The surface covered by this nanobody lies on a STAS domain-containing protein from Propionibacteriales. It spans helices, strands and loops, mixing charged side chains with aromatic and aliphatic ones. All structures, and all verdicts on whether a change strengthened or weakened binding, came from computation rather than measurement.

Target: MSEQDRRLWHVTLTVAGDTVEPMLLRGALSRLREERPFIDTVEFTQNSAELQFWDEGAAMLDVASLALRLWSEHRESAGLPNWETVGLEVVEKSVRDTRGGVRSDQLTAPAPHPFHL

Starting nanobody: QVKLEESGGGSVQTGGSLRLTCAASGRTSSDYAMGWFRQAPGKEREFVSGIGSSGRPFGYADSVKGRFTISRDNAKNTVDLQMNSLKPEDTAIYYCAAARSKVGFSPRGGDGYWGQGTQVTVSS

Co-folded model of the target and the binder:
Amino acid sequence: MSEQDRRLWHVTLTVAGDTVEPMLLRGALSRLREERPFIDTVEFTQNSAELQFWDEGAAMLDVASLALRLWSEHRESAGLPNWETVGLEVVEKSVRDTRGGVRSDQLTAPAPHPFHL
Amino acid sequence: QVKLEESGGGSVQTGGSLRLTCAASGRTSSDYAMGWFRQAPGKEREFVSGIGSSGRPFGYADSVKGRFTISRDNAKNTVDLQMNSLKPEDTAIYYCAAARSKVGFSPRGGDGYWGQGTQVTVSS
Repeated sequence: MSEQDRRLWHVTLTVAGDTVEPMLLRGALSRLREERPFIDTVEFTQNSAELQFWDEGAAMLDVASLALRLWSEHRESAGLPNWETVGLEVVEKSVRDTRGGVRSDQLTAPAPHPFHL
Repeated sequence: QVKLEESGGGSVQTGGSLRLTCAASGRTSSDYAMGWFRQAPGKEREFVSGIGSSGRPFGYADSVKGRFTISRDNAKNTVDLQMNSLKPEDTAIYYCAAARSKVGFSPRGGDGYWGQGTQVTVSS
């Protein structure tokens, strides 16, 4: 497979639910990272977590669909709270790198579209 | 449908080496993340190593880092696991696995494909 056919995606997965004791949550998230070493960063509060990682995939939908299962598939093994996915971002590396480092043209918000008024 | 067949297992003494090979067949199998899990008697299946469709490894279990190397040949449609400095605790059935991306590469993932397993035994 050539490098032209390999697409890299940055994934941000946000989960949330009922408040959990912080030390128990920290332990569960540490076990999750041990089970899935590809997870780059984990940020969390008592009732939410945000996981970030890179993935390879030919199609964004494949990457997205697998990411949406990550929490539930590891819930029992890592001892994660029964939280729901409440956010997902999947962005190709080339686009993400541009957003982070180079100012681009902007579009102003238009007046409400005639069909919607 | 992807089919996976492992080879290269066997018995070695502590400190020895083995090379496992997983041959994949089926359409689009070169687009899959692939790698290895292992299961020792009485234990749960654990991740060993994985490699993306690009040929870039995406992880090694801490217990095998520095000793095992995963590699991929998409022209031959194979994934190899070179196992050096083997220890008795490496004794297990080694399973090849494939998933559409590394996120689906999980011992409990229902969307993946699995080989039949190959036994590795390391004697003291």

Numbering runs sequentially along each chain rather than following an antibody scheme. Substituted residues belong to the nanobody, and the partners they touch belong to the target. Each variant was compared with the parent sequence, the best design up to that point.

## Variant 1

In Ser30His/Asp31Phe/Gly104Glu/Phe105Tyr, the two original CDR1 residues had grazed target Met1. In CDR3, Gly104 had brushed Arg36 and Leu66, and the Phe105 backbone had hydrogen-bonded to Arg36. Predicted binding was essentially unchanged, and the parent stayed. The pose shifted, losing several polar contacts, and only Tyr105 among the new residues touched the target, lightly, at Glu35 and Pro37.

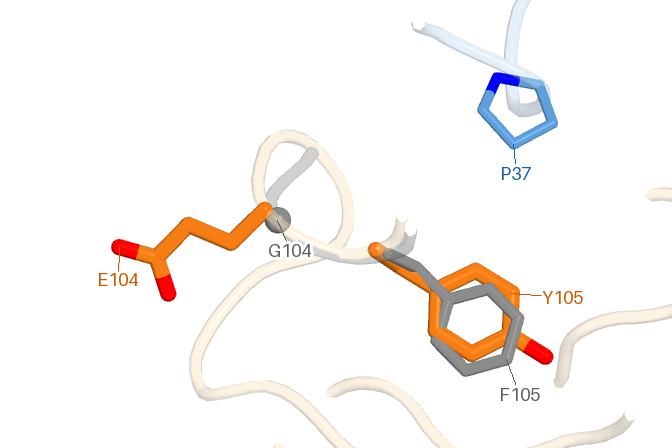
Gly104Glu/Phe105Tyr near target Pro37, with the parent superposed on the new pose, old side chains in gray, new in orange and target residues in blue. The close-ups each come from a single predicted structure, whose polar contacts are dashed; the description keeps to bonds found in a majority of the models.

## Variant 2

Gly52Lys/Ser54Glu/Arg56Lys/Asp111Asn altered CDR2 and CDR3. Gly52 had skimmed target Glu56, Ser54 had packed against Arg6 and hydrogen-bonded to Glu56, and Asp111 had formed a salt bridge with Arg69. Nanobody Arg56 had no stable partner. The set was predicted to be damaging and was discarded. No reliable pose emerged, but charge repulsion from target Glu56 or loss of the salt bridge may have contributed.

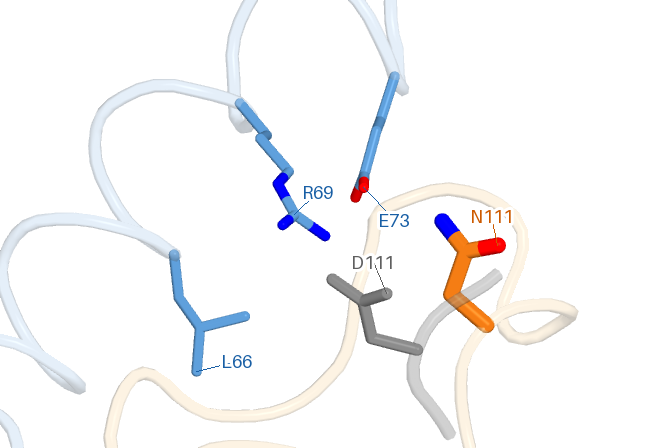
Asp111Asn superposed on the parent pose, near target Leu66, Arg69 and Glu73.

## Variant 3

Ser30Asp changed a CDR1 residue in marginal contact with target Met1. It was predicted to be tolerated, although the pose was uncertain, and was not adopted.

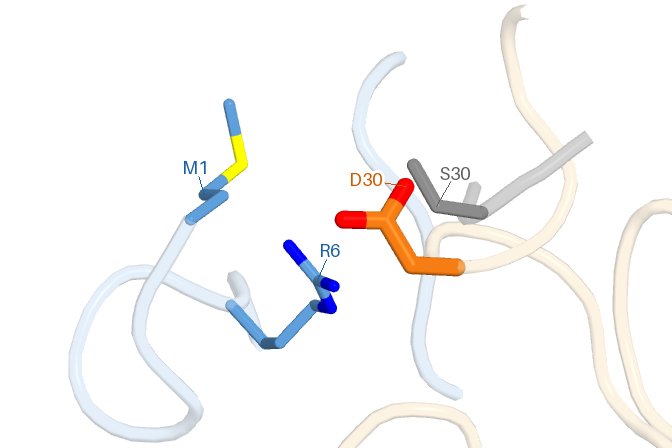
Ser30Asp near target Met1 and Arg6.

## Variant 4

Ser101Trp/Ser106Gln/Gly109Lys enlarged three CDR3 residues. Ser101 had hydrogen-bonded to target Asp55, Ser106 had grazed Arg36, Glu73 and His74, and Gly109 had no lasting contact. Predicted binding was reduced, so the parent remained. The pose was unreliable, though tryptophan may have been too bulky for the serine's place.

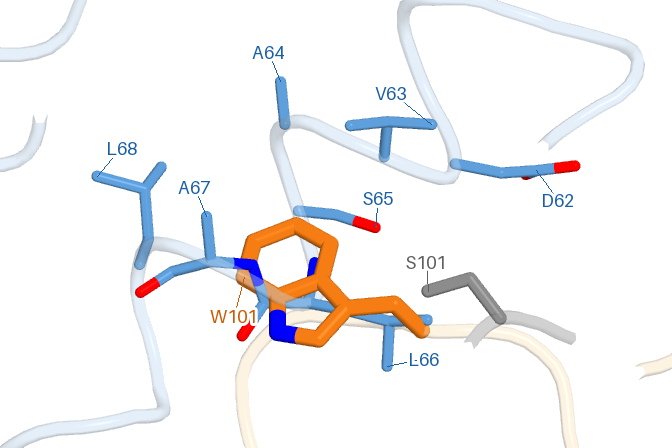
Ser101Trp superposed on the parent pose, beside target Asp62 through Leu68.

## Variant 5

Gly104Ala/Ser106Ala/Asp111Tyr replaced two CDR3 residues lying loosely against target Arg36, along with the salt-bridge partner of Arg69. The modelled interface deteriorated, and the variant was dropped. Without a dependable pose, the lost charge pair was only a possible explanation.

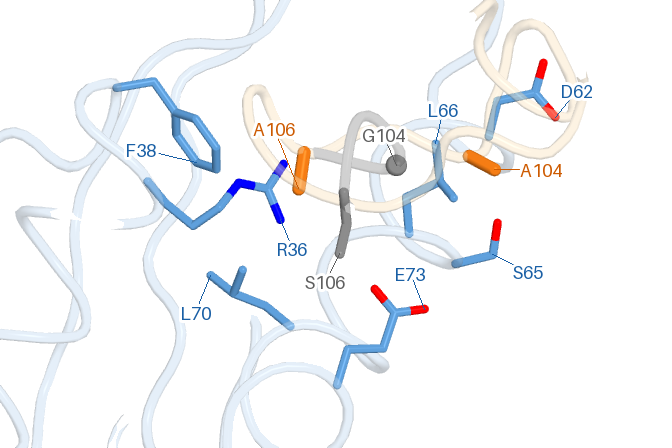
Gly104Ala/Ser106Ala superposed on the parent pose, near target Arg36, Phe38, Leu66 and Glu73.

## Variant 6

Phe58Leu removed a CDR2 aromatic ring that just reached target Phe38. It was predicted to be damaging and was rejected. No convincing pose was found, and so slight an original contact did not explain the loss.

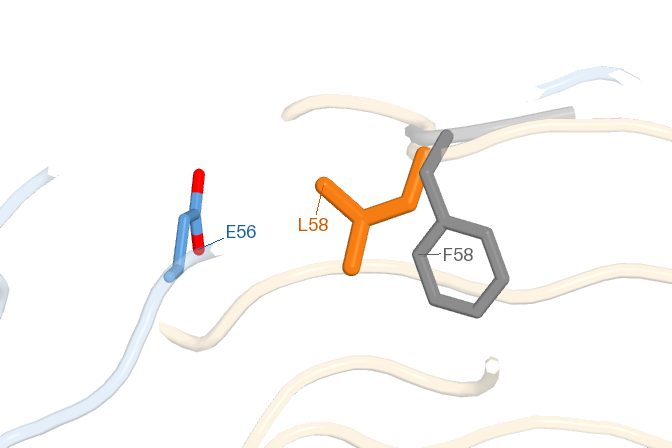
Phe58Leu near target Glu56.

## Variant 7

Arg100Pro replaced a CDR3 residue that packed and formed a salt bridge with target Asp62. Predicted binding was about the same, and the parent was kept. Pro100 made no stable contact, and the shifted pose lost hydrogen bonds to target Asp55 and Glu56. Nanobody Ala33 now packed against target Phe38, and nanobody Phe37 against Pro37 and Phe38, perhaps compensating.

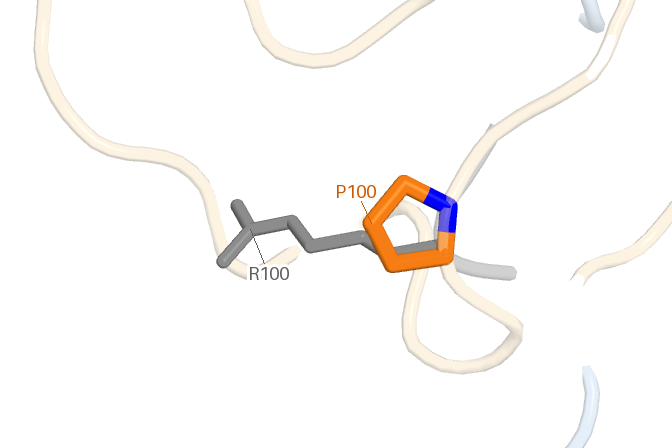
Arg100Pro with the parent superposed on the new pose, and no target residue near enough to draw.

## Variant 8

Ser54Thr/Gly55Ser/Ser106Ala changed the CDR2 serine engaging target Arg6 and Glu56, its unengaged neighbour, and the CDR3 serine skirting Arg36. Predicted binding fell, and the changes were abandoned. The pose was uncertain, leaving the cause unresolved.

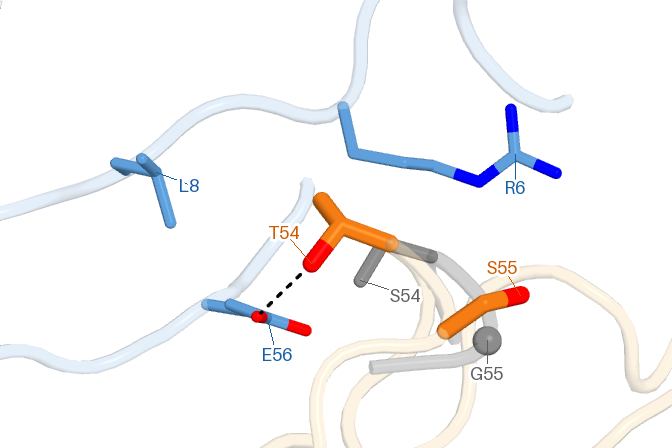
Ser54Thr/Gly55Ser near target Arg6, Leu8 and Glu56.

## Variant 9

Arg100Phe/Lys102His/Arg108Ile/Asp111Thr removed four CDR3 charges. Arg100 and Asp111 had paired with target Asp62 and Arg69, and Arg108 had hydrogen-bonded to the Glu73 backbone. Lys102 had packed against Phe38 and Asp55 and hydrogen-bonded to Arg36, Trp54 and Asp55. The modelled interface worsened, and the parent stood. No trustworthy pose resulted, possibly because so many polar contacts were disturbed together.

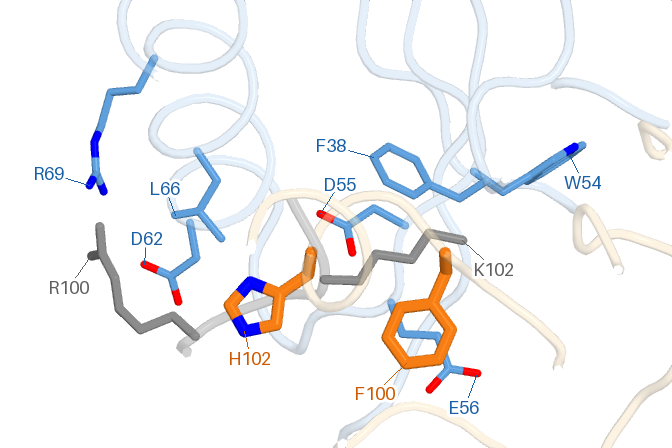
Arg100Phe/Lys102His near target Phe38, Asp55, Asp62 and Leu66.

## Variant 10

Ser54Arg/Lys102Arg/Gly109Glu/Asp111Phe altered the residues facing target Arg6 and Glu56, Phe38 and Asp55, and Arg69, plus the unengaged Gly109. The combination was predicted to be damaging and was set aside without a reliable pose. Every variant replacing Asp111 had fared worse, suggesting a useful salt bridge in this parent, though none changed it alone.

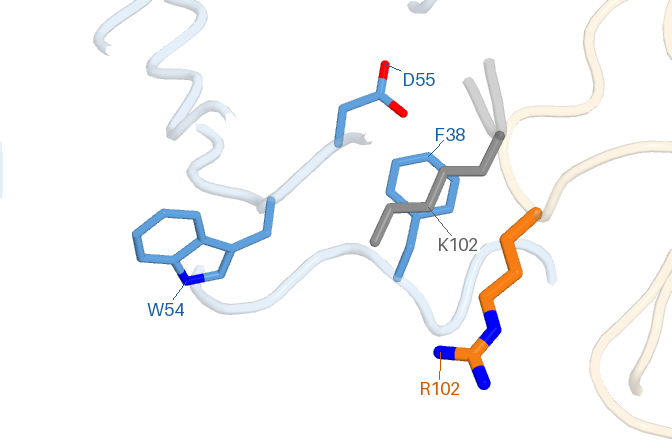
Lys102Arg near target Phe38, Trp54 and Asp55.

## Variant 11

Phe58Ile put a branched side chain in place of the ring grazing target Phe38. Predicted binding was reduced, the pose was uncertain, and Phe58 was retained. Since leucine had behaved similarly, the ring may have supported the conformation of CDR2.

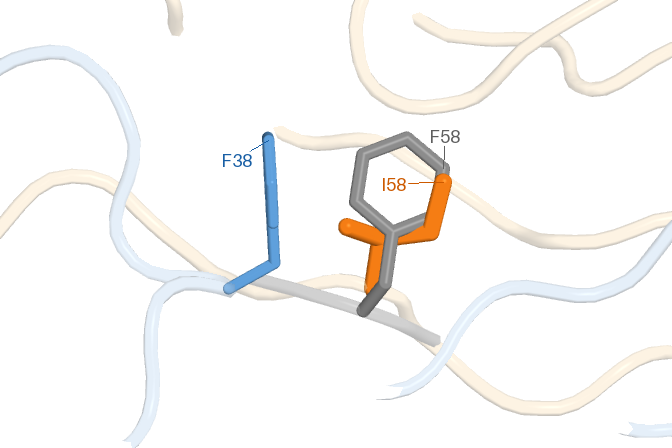
Phe58Ile superposed on the parent pose, near target Phe38.

## Variant 12

Ser30Thr/Ser54Thr/Phe58Lys/Val103Ile changed three residues touching target Met1, Arg6 and Glu56, and Phe38, respectively, together with CDR3 Val103. That valine had packed among Phe38, Phe53, Leu66 and Leu70, its backbone hydrogen-bonded to Arg36. The modelled interface deteriorated, and the parent was kept. No dependable pose emerged, but losing Phe58 might have sufficed.

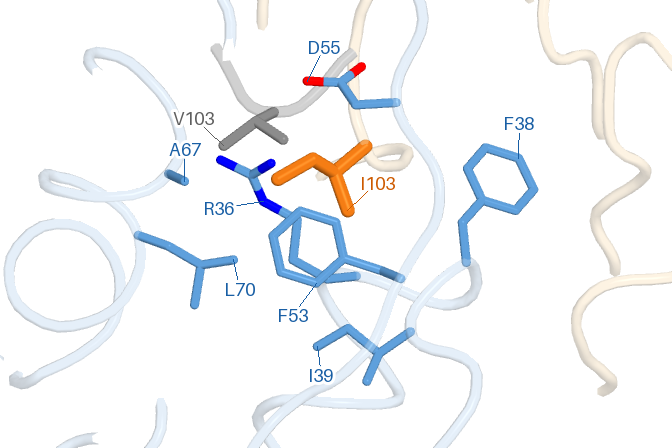
Val103Ile among target Phe38, Phe53, Ala67 and Leu70.

## Variant 13

Asp31Asn/Lys102Ile/Arg108Lys replaced the aspartate brushing target Met1, the lysine lying against Phe38 and Asp55, and the arginine bonded to the Glu73 backbone. Predicted binding was greatly improved, and this became the parent sequence.

Ile102 packed against target Phe38 and Glu56 and kept the backbone hydrogen bond to Asp55. Asn31 only grazed Asp5, and Lys108 only Glu73 and Ser77. Nanobody Val103 gained packing and a backbone bond with Asp55, while Ser54 lost its bonds to Glu56, and framework Asp62 approached the like-charged target Glu34. A compact hydrophobic residue plausibly suited Phe38 better than lysine, histidine or arginine, although Ile102 was never tested alone.

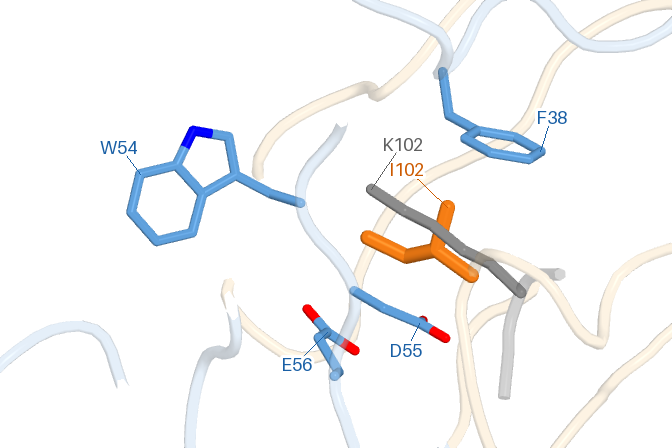
Lys102Ile near target Phe38, Trp54, Asp55 and Glu56.

## Variant 14

Ser106Phe enlarged a CDR3 residue that now only skimmed target Arg36. It was predicted to be advantageous and was carried forward. The ring packed against Arg36, Pro37 and Phe38, although nanobody Val103 lost its packing with Leu66. The gain belonged to this substitution alone, and probably arose from covering a surface that serine could scarcely reach.

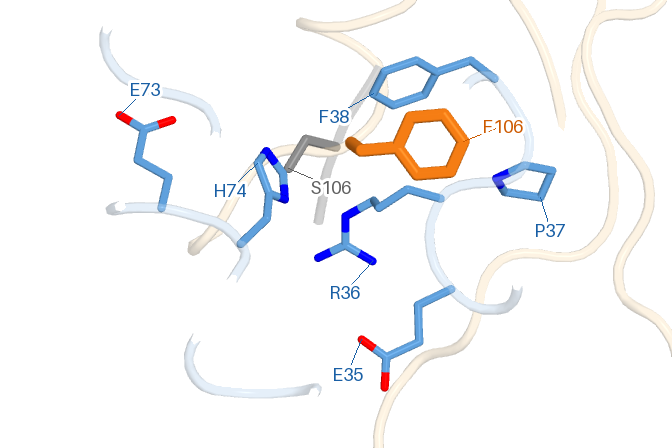
Ser106Phe near target Arg36, Pro37, Phe38 and His74.

## Variant 15

Ser29Phe/Ser54Tyr/Val103Leu/Pro107Ile touched all three CDRs. Ser29 and Pro107 had lacked stable contacts, Ser54 had brushed target Arg6 and Glu56, and Val103 had packed against Phe38, Phe53 and Asp55. The modelled interface improved, and the variant became the parent.

Leu103 kept the valine's contacts and also reached target Leu66 and Ala67, while Ile107 lay against Leu66, Arg69, Leu70 and Glu73. Tyr54 packed against Arg6 and Leu8 and hydrogen-bonded to the Arg6 backbone, whereas Phe29 remained unengaged. The backbones of nanobody Arg100, Phe106 and Lys108 gained bonds to Arg6, His74 and Arg69, respectively, although some packing was lost elsewhere. Fuller hydrophobic coverage of the target helix probably helped, but individual contributions could not be separated.

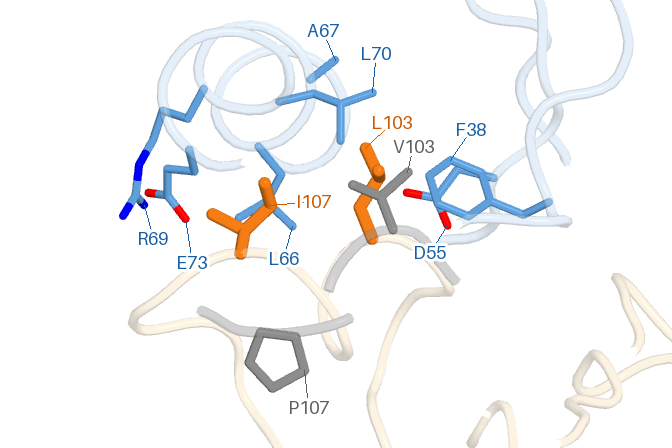
Val103Leu/Pro107Ile near target Phe38, Leu66, Ala67, Arg69, Leu70 and Glu73.

## Variant 16

In Tyr32Lys/Arg100Met/Leu103Ile/Phe106Gln, Tyr32 had grazed target Glu56 and the Arg100 backbone had bonded to Arg6. Leu103 had occupied the hydrophobic patch around Phe38 and Phe53, and Phe106 had covered Arg36 and Phe38. Predicted binding was sharply reduced, and the variant was rejected. No reliable pose emerged, but removing the Phe106 ring and reshaping residue 103 plausibly disrupted the central packing.

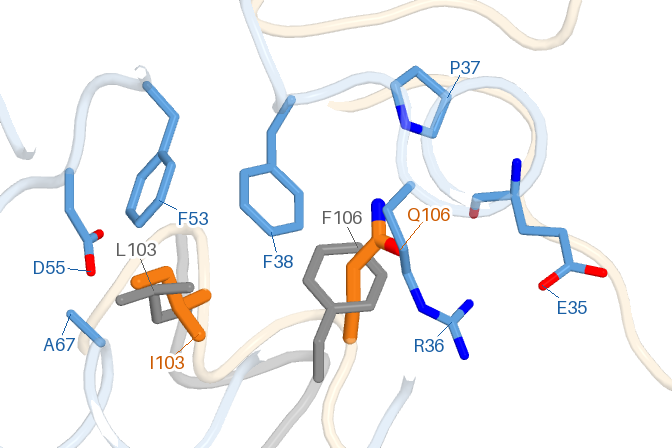
Leu103Ile/Phe106Gln near target Arg36, Phe38, Phe53 and Ala67.

## The preferences of the target

Variant 15 was the best design, with a confidently modelled interface and predicted binding far better than at the start.

Final nanobody: QVKLEESGGGSVQTGGSLRLTCAASGRTFSNYAMGWFRQAPGKEREFVSGIGSYGRPFGYADSVKGRFTISRDNAKNTVDLQMNSLKPEDTAIYYCAAARSILGFFIKGGDGYWGQGTQVTVSS

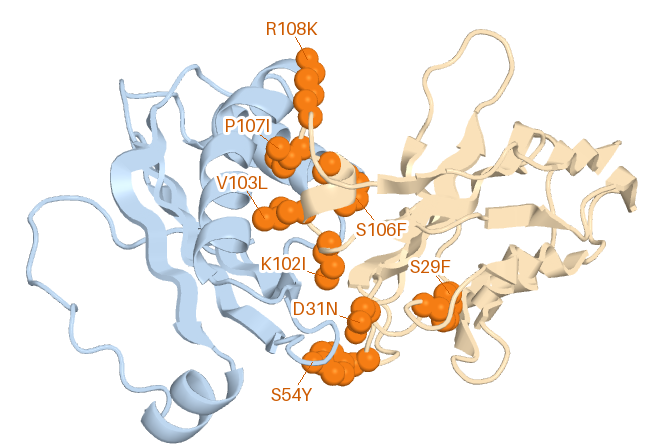
The final complex, with the target in pale blue, the nanobody in pale orange and side chains differing from the start as orange spheres.

The predictions favored a hydrophobic CDR3 centred on target Phe38 and the adjacent helix. Nanobody position 102 suited isoleucine against Phe38, 103 leucine reaching Phe53, Leu66 and Ala67, 106 an aromatic ring over Arg36 and Phe38, and 107 an aliphatic side chain along Leu66 to Glu73. Of these, only Phe106 was tested alone. Backbone hydrogen bonds to target Asp55, Arg69, Glu73 and His74 surrounded this core. At the edge, nanobody Asn31 and Tyr54 engaged target Arg6, and nanobody Ser53 bonded to Glu56.

The predictions argued against replacing nanobody Phe58 with an aliphatic residue. More tentatively, since these changes came only in combinations, they disfavored isoleucine at 103, alanine or glutamine at 106, threonine or a charge at 54, and replacing Asp111, although its salt bridge was absent from the final model.